# Fitting a minibinder to a bacterial HNH domain protein

Our target is a bacterial protein that contains an HNH nuclease domain. The site we are looking at spans helices, strands and loops, and it mixes hydrophobic side chains with charged ones and exposed backbone.

Here is the target: MEFSYQDESERWLNDIIENHYEEARQRALSLIDGGHIRATGCIESETRDARRVRFRGKQLHAYRFIYCILNRCAASYDDVVRHRCNNRLCLNPEHLEIGTRGENLMDERDFAANGVVHDLL

And here is our starting design, a helical minibinder of 86 residues: GLSKKEKKMLKQVKASIAAGDKVVLEMHAHRGTMSKGEREFMKRILKSLIKRAEQLLKAIASGMPEKERRKLAIRLLLLRKQYAQQ

Modelled complex:
Amino acid sequence: MEFSYQDESERWLNDIIENHYEEARQRALSLIDGGHIRATGCIESETRDARRVRFRGKQLHAYRFIYCILNRCAASYDDVVRHRCNNRLCLNPEHLEIGTRGENLMDERDFAANGVVHDLL
Amino acid sequence: GLSKKEKKMLKQVKASIAAGDKVVLEMHAHRGTMSKGEREFMKRILKSLIKRAEQLLKAIASGMPEKERRKLAIRLLLLRKQYAQQ
């Protein structure tokens, strides 16, 4: 066994990817399919806030679950899945990316300065 | 609406996507034991399924509800991305 330290997020996602991938992939696809597709290509949950999913005893944002499962990415707590579209209700994997916590804050400042929302919405 | 012929083609699009899903899952399940040749063969199957579904979807797209067409297109894009991961 390789010597490494993983946080709870990494351990849980690794277990899901290794041992429960078919079920997780089907759940991720069903969350996407259940969304409402907008003219911008965003796929929105019908909830007031970003949708959460419960899977095998854990609860997390649906967009983080979708990104990690479809990309087979065991993200740590230091990894943040964010929306390129700046629509936090969006479940479209094409609109999702991963970065560090510091990068996420910088992207939001750049968004405000650059008016990217005008091009995406 | 779709004609009877176009509805049959739509069923074939969905069947090709479902088959692609099974190929992705099979490749994942056997990722530690697949030979290079077996992996290349499975990738060719997946690529063929994606291309066929895309051709069929394109052929019926004008008669489809936009919402359904776009959802199927997104599913095929996801299969292409998972193909690239192989």

All the structures and changes in binding are computed predictions, and none is confirmed by measurement. Each mutant is built on the best design so far, which we call the reference, and is compared with it. Substitutions are always in the binder.

## Asp21→Gln/Lys81→Asn

We begin with two charges. Asp21, on the binder's first helix, forms a salt bridge with target Arg25, and Lys81, on its third helix, forms one with target Glu94. Both become neutral amides.

This variant is predicted to lose a great deal of affinity, so we keep the starting design. No reliable bound structure emerges. Giving up two charge pairs is a plausible cause, though we cannot divide the cost between them.

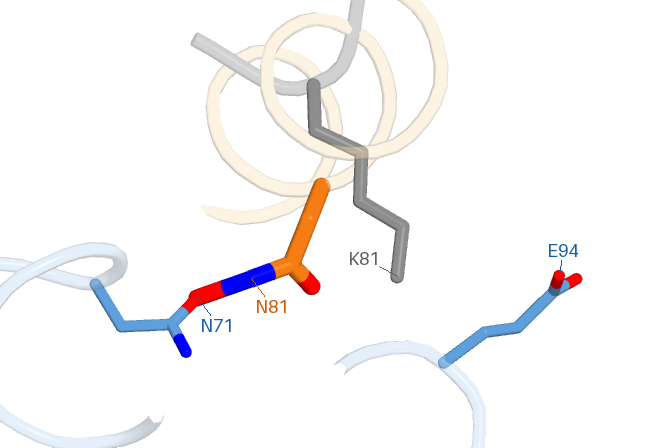
Lys81→Asn beside target Asn71 and Glu94, with the old side chain gray, the new one orange and target residues blue. The close-ups each come from a single predicted structure, whose polar contacts are dashed; some don't hold up in repeat predictions, and the text doesn't count them.

## Val24→Gln/Leu79→Trp

Val24, on the first helix, rests against target Arg25, while Leu79, on the third, only grazes that arginine.

The pair is likely to be highly detrimental to binding, and we drop it. The mutant's placement on the target is uncertain. Glutamine may spoil a nonpolar contact, tryptophan may crowd its surroundings, or both.

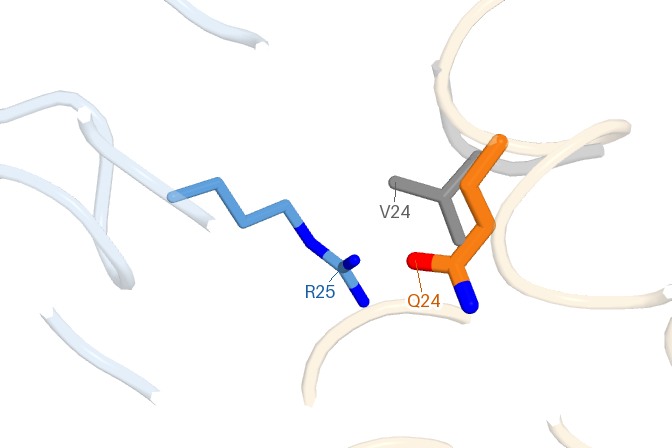
Val24→Gln beside target Arg25, with the mutant overlaid on the reference pose.

## Leu25→Phe/Leu77→Val

Now one leucine grows and another shrinks. Leu25, on the first helix, lies against target Tyr21 and Glu22, and Leu77, on the third, against target Glu94.

The change is predicted to hurt binding badly, so the reference stands. With no dependable structure, we can only suggest that the ring fits poorly at position 25, or that valine reaches too little of the target.

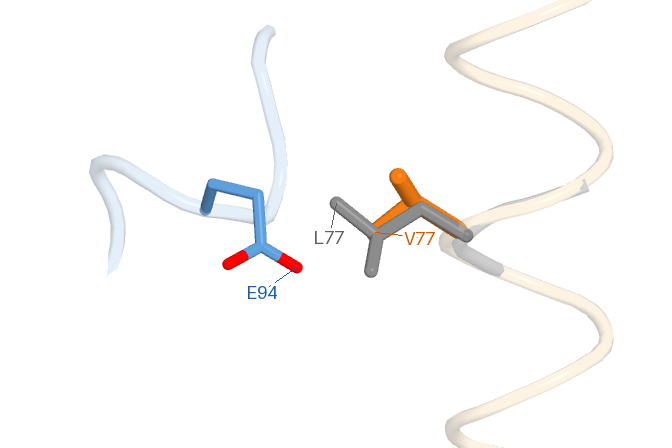
Leu77→Val beside target Glu94, with the mutant overlaid on the reference pose.

## Leu25→Ala/Leu78→Met

This time Leu25, the neighbor of target Tyr21 and Glu22, is cut back to alanine. Leu78, which reaches from the third helix to target Leu70 and Pro93, becomes the more flexible methionine.

The variant is expected to lose affinity, and we set it aside. Its contacts cannot be assigned with confidence. Alanine presumably buries less surface, but methionine could contribute to the loss too.

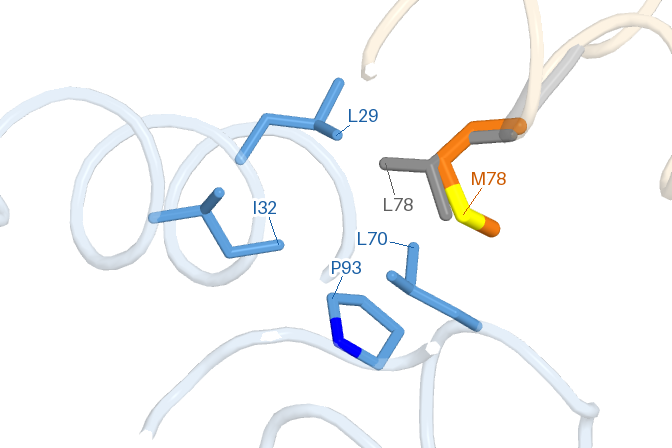
Leu78→Met among target Leu29, Ile32, Leu70 and Pro93, overlaid on the reference pose.

## Val24→Ile/Leu78→Pro

Here Val24, against target Arg25, gains one carbon, and Leu78, against target Leu70 and Pro93, becomes proline.

Relative to the reference, this is likely to be very detrimental, and we keep neither substitution. There is no trustworthy pose to inspect. Proline is the natural suspect, since it lacks the backbone hydrogen that a helix uses for bonding, but this pair does not isolate it.

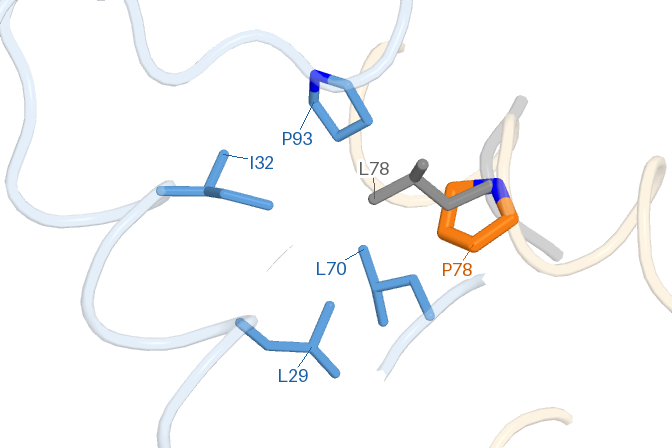
Leu78→Pro among target Leu29, Ile32, Leu70 and Pro93, overlaid on the reference pose.

## Gln86→Glu

Let's move to the binder's last residue. Gln86, just beyond the third helix, only brushes target Arg72. Glutamate has nearly the same shape and carries a negative charge.

The change is predicted to help binding greatly, and this mutant becomes the reference. Glu86 forms a salt bridge with target Arg72, and elsewhere binder Arg75 gains one with target Asp33. The likely lesson is that a complementary charge can turn a glancing contact into an anchor.

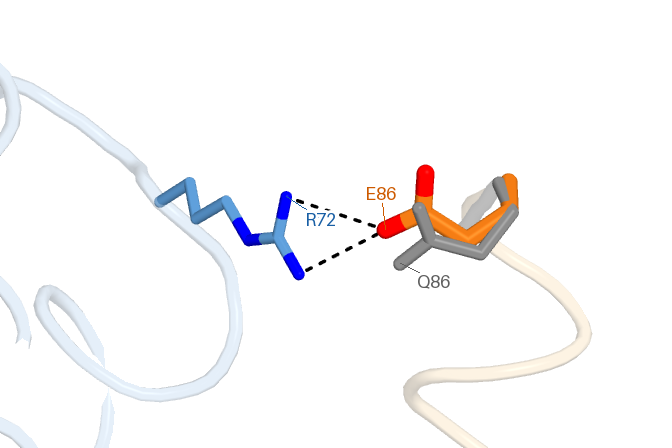
Gln86→Glu beside target Arg72, with the earlier binder overlaid on the mutant's pose.

## Arg70→Leu

In the new reference, Arg70 on the third helix lies against target Ile37 and Leu121, and hydrogen-bonds to the backbone of target Arg38 and Leu121.

The leucine variant loses predicted affinity, so arginine stays. Of those partners, leucine keeps only Ile37. Binder Arg69 and Ala73 also let go of target Leu120, and binder Gln85 loses its bond to the backbone of target Leu70. Exposed backbone seems to call for a hydrogen-bond donor here, which leucine's side chain lacks.

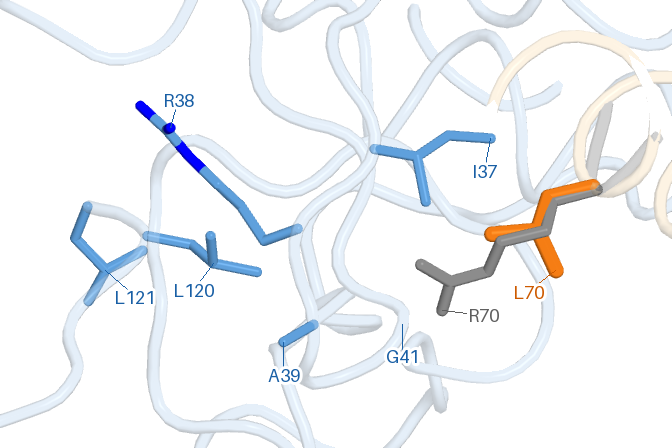
Arg70→Leu with target Ile37, Arg38, Ala39, Gly41, Leu120 and Leu121.

## Lys58→Arg/Arg80→Leu

Lys58, on the second helix, skims target Val116 and Leu120. Arg80, on the third, makes equally light contact with target Val117.

The change is computed to hurt binding severely, and we discard it. The mutant has no well-defined placement, and such faint original contacts do not explain so large a loss.

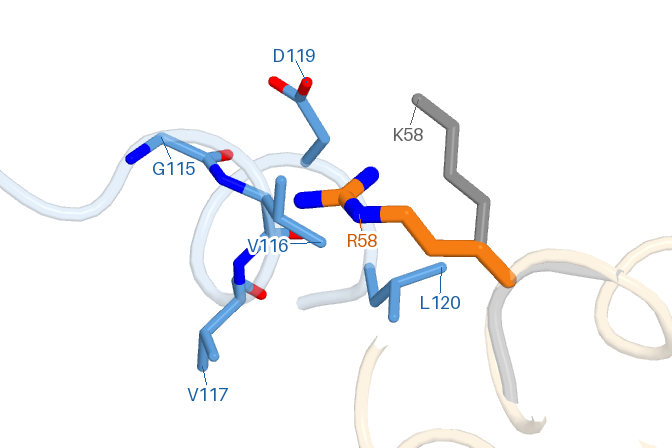
Lys58→Arg near target Gly115, Val116, Val117, Asp119 and Leu120, overlaid on the reference pose.

## His28→Phe/Gln82→Glu

His28, on the first helix, sits against target Ile17 and Tyr21, and hydrogen-bonds to target Arg72 and the Ile17 backbone. Gln82, on the third, hydrogen-bonds to the target's Tyr21, Arg25 and Leu70 backbone.

The pair is likely to be detrimental to binding, so the reference is unchanged. Phe28 touches all three of histidine's partners but makes no hydrogen bonds. Glu82 trades its network for a salt bridge with target Arg72, while binder Glu86 loses its own bridge to that residue. Despite some new contacts around target Ile37, the missing hydrogen bonds and competition for one arginine may account for the result.

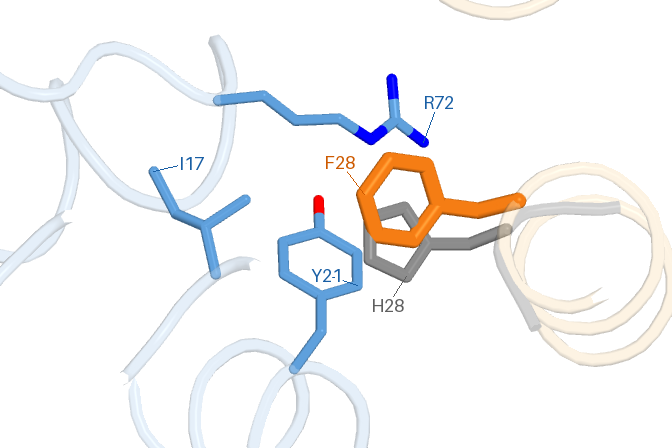
His28→Phe with target Ile17, Tyr21 and Arg72.

## Ala73→Val/Gln85→His

Both positions are on the third helix. Ala73 rests on target Leu120, and Gln85 hydrogen-bonds to the backbone of target Leu70.

This variant is predicted to lose much of its affinity and is not carried forward. We get no reliable view of the complex. Valine may be awkward in the helix, or histidine may miss the backbone bond.

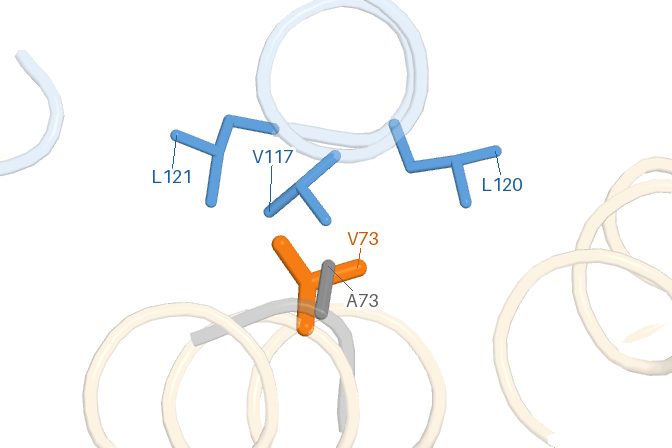
Ala73→Val near target Val117, Leu120 and Leu121, overlaid on the reference pose.

## Leu77→Trp/Arg80→Lys

We stay on the third helix. In this reference, Leu77 contacts target Glu94, Val117 and His118, while Arg80 just reaches target Val117.

The pair is likely to be highly beneficial for binding, and it gives us a new reference. The binder shifts, with Trp77 lying on target Pro93 and Glu94, and Lys80 making no lasting contact. Binder Lys67 now meets target Ile37, binder Ile74 meets target Pro93, and binder Lys81 hydrogen-bonds to target Asn71. Several contacts with target Leu120 and Leu121 disappear. Aromatic rings often sit well against proline, which is an attractive explanation, but we cannot separate the two substitutions.

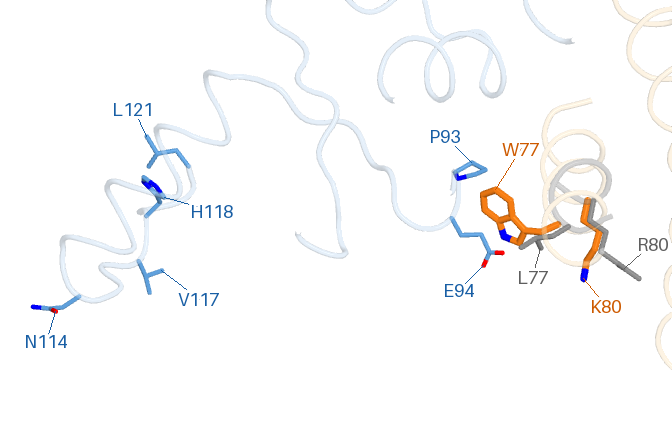
Leu77→Trp/Arg80→Lys with target Pro93, Glu94, Asn114, Val117, His118 and Leu121.

## His28→Met

Now we change His28 alone. It nestles among target Ile17, Tyr21 and Arg72, with its hydrogen bonds to the Ile17 backbone and Arg72.

The change is expected to hurt binding, so we keep histidine. Methionine touches target Tyr21 and Arg72 but loses Ile17 and both bonds, and binder Leu78 slips off target Pro93. Histidine probably suits this spot because it can fill space while both donating and accepting hydrogen bonds. That also fits the phenylalanine mutant.

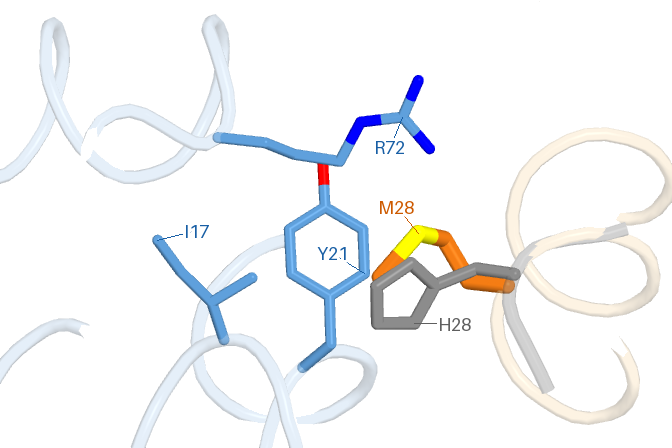
His28→Met with target Ile17, Tyr21 and Arg72.

## Val24→Gln

We have seen this substitution in a pair, and here it is by itself. Val24 still leans on target Arg25.

The variant is predicted to lose affinity, and valine stays. Notice that Gln24 does make a hydrogen bond to target Arg25. A polar bond has to compete with water, and this one is apparently worth less than the nonpolar contact it replaces.

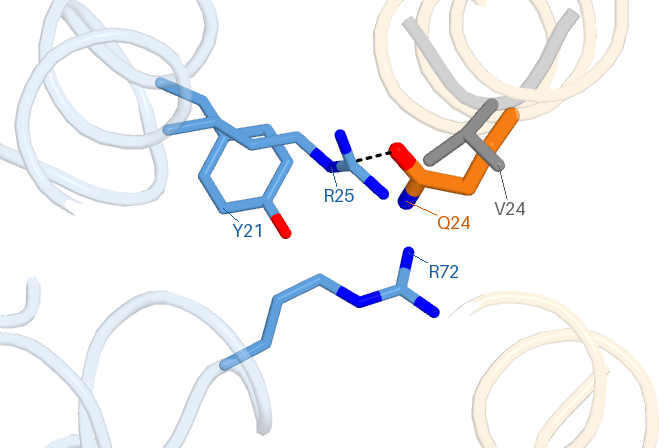
Val24→Gln with target Tyr21, Arg25 and Arg72.

## Asp21→Val/Arg70→Trp

Two charged residues become hydrophobic. Asp21 has its salt bridge with target Arg25, while Arg70 lies along target Ile37 and bonds to the backbone of target Arg38 and Ala39.

This is likely to be strongly detrimental, and the reference holds. The binder moves: Val21 has no steady partner, and Trp70 only grazes target Tyr21 and Leu70. Binder Lys67 leaves target Ile37, and binder Lys71 loses its bonds to the backbone of target Asp33 and Gly35. Removing polar anchors from two helices plausibly lets the binder slide out of place.

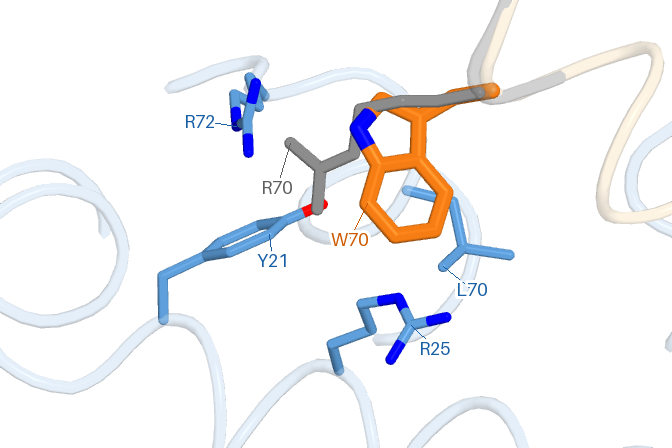
Arg70→Trp with target Tyr21, Arg25, Leu70 and Arg72, with the reference overlaid on the mutant's pose.

## Gly32→His/Leu78→Ile

Gly32, in the loop after the first helix, has no regular contact with the target. Leu78 sits against target Leu70 and Pro93.

The change is predicted to help binding, and both substitutions enter the reference. His32 hydrogen-bonds to target Glu18, and Ile78 adds target Leu29 to leucine's two partners. Among other adjustments, binder Arg31 settles against target Glu18 and binder Gln82 bonds to target Tyr21, while binder Lys81 loses its bond to target Asn71. The gain could come from the loop, the fuller hydrophobic fit, or both.

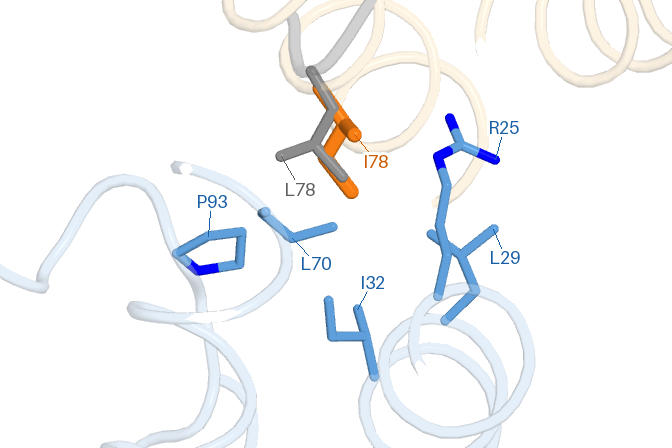
Leu78→Ile with target Arg25, Leu29, Ile32, Leu70 and Pro93.

## Lys81→Gln

Lys81, on the third helix, pairs with target Glu94 in the starting design, but in this reference it merely brushes target Asn71.

The variant is predicted to keep about the same affinity, so we leave the reference as it is. Gln81 makes no persistent contact, which suggests that this position contributes little in the present pose.

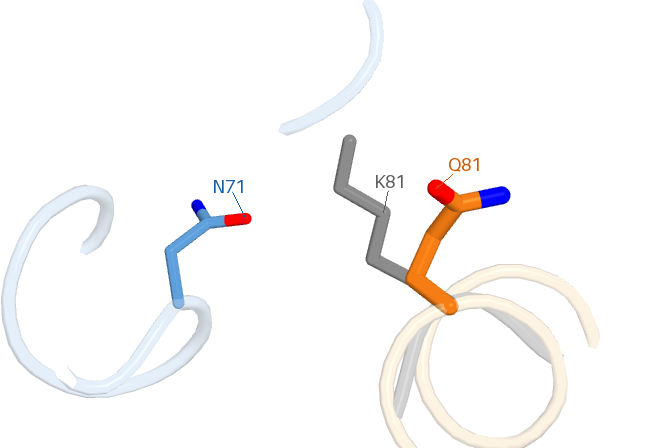
Lys81→Gln beside target Asn71.

## What this target wants from a binder

The best design combines Gly32→His/Leu77→Trp/Leu78→Ile/Arg80→Lys/Gln86→Glu. It is predicted to bind far better than the start, and its interface is modelled with confidence.

Here is its sequence: GLSKKEKKMLKQVKASIAAGDKVVLEMHAHRHTMSKGEREFMKRILKSLIKRAEQLLKAIASGMPEKERRKLAIRLWILKKQYAQE

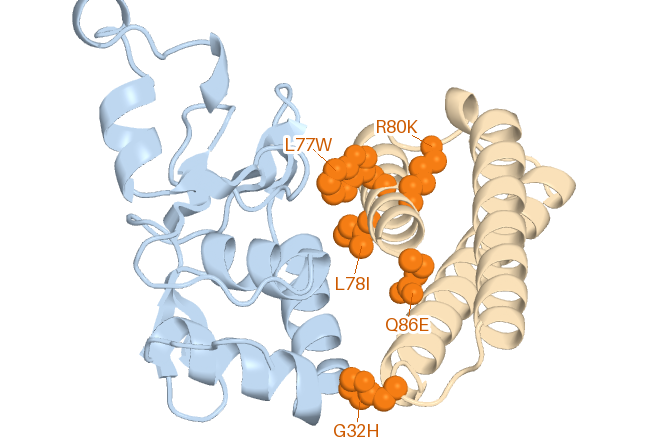
The whole final complex, with the target pale blue, the binder pale orange and side chains that differ from the start as orange spheres.

So what do the predictions favor? On the binder's third helix, they favor a hydrophobic center: Ile74, Trp77 and Ile78 together cover target Leu29, Ile43, Leu70 and Pro93. Around it they favor long hydrogen-bond donors, with binder Arg70, Lys71, Gln82 and Gln85 all reaching the target's backbone. On the first helix, they favor aliphatic side chains at positions 24 and 25, near target Tyr21 and Arg25, and histidine at 28.

They also favor matched charges. Acids at binder positions 21 and 86 face target Arg25 and Arg72, and arginines at 31 and 75 face target Glu18 and Asp33, with binder His32 adding a bond to Glu18.

The predictions argue against purely hydrophobic replacements at binder positions 28 and 70, and against glutamine at 24. Less directly, they warn against proline within the third helix and an acid at 82 that competes for target Arg72. Take care at the edges too: binder position 81 tolerates glutamine in the final pose, but changing the lightly engaged positions 58 and 80 together carries a large predicted cost.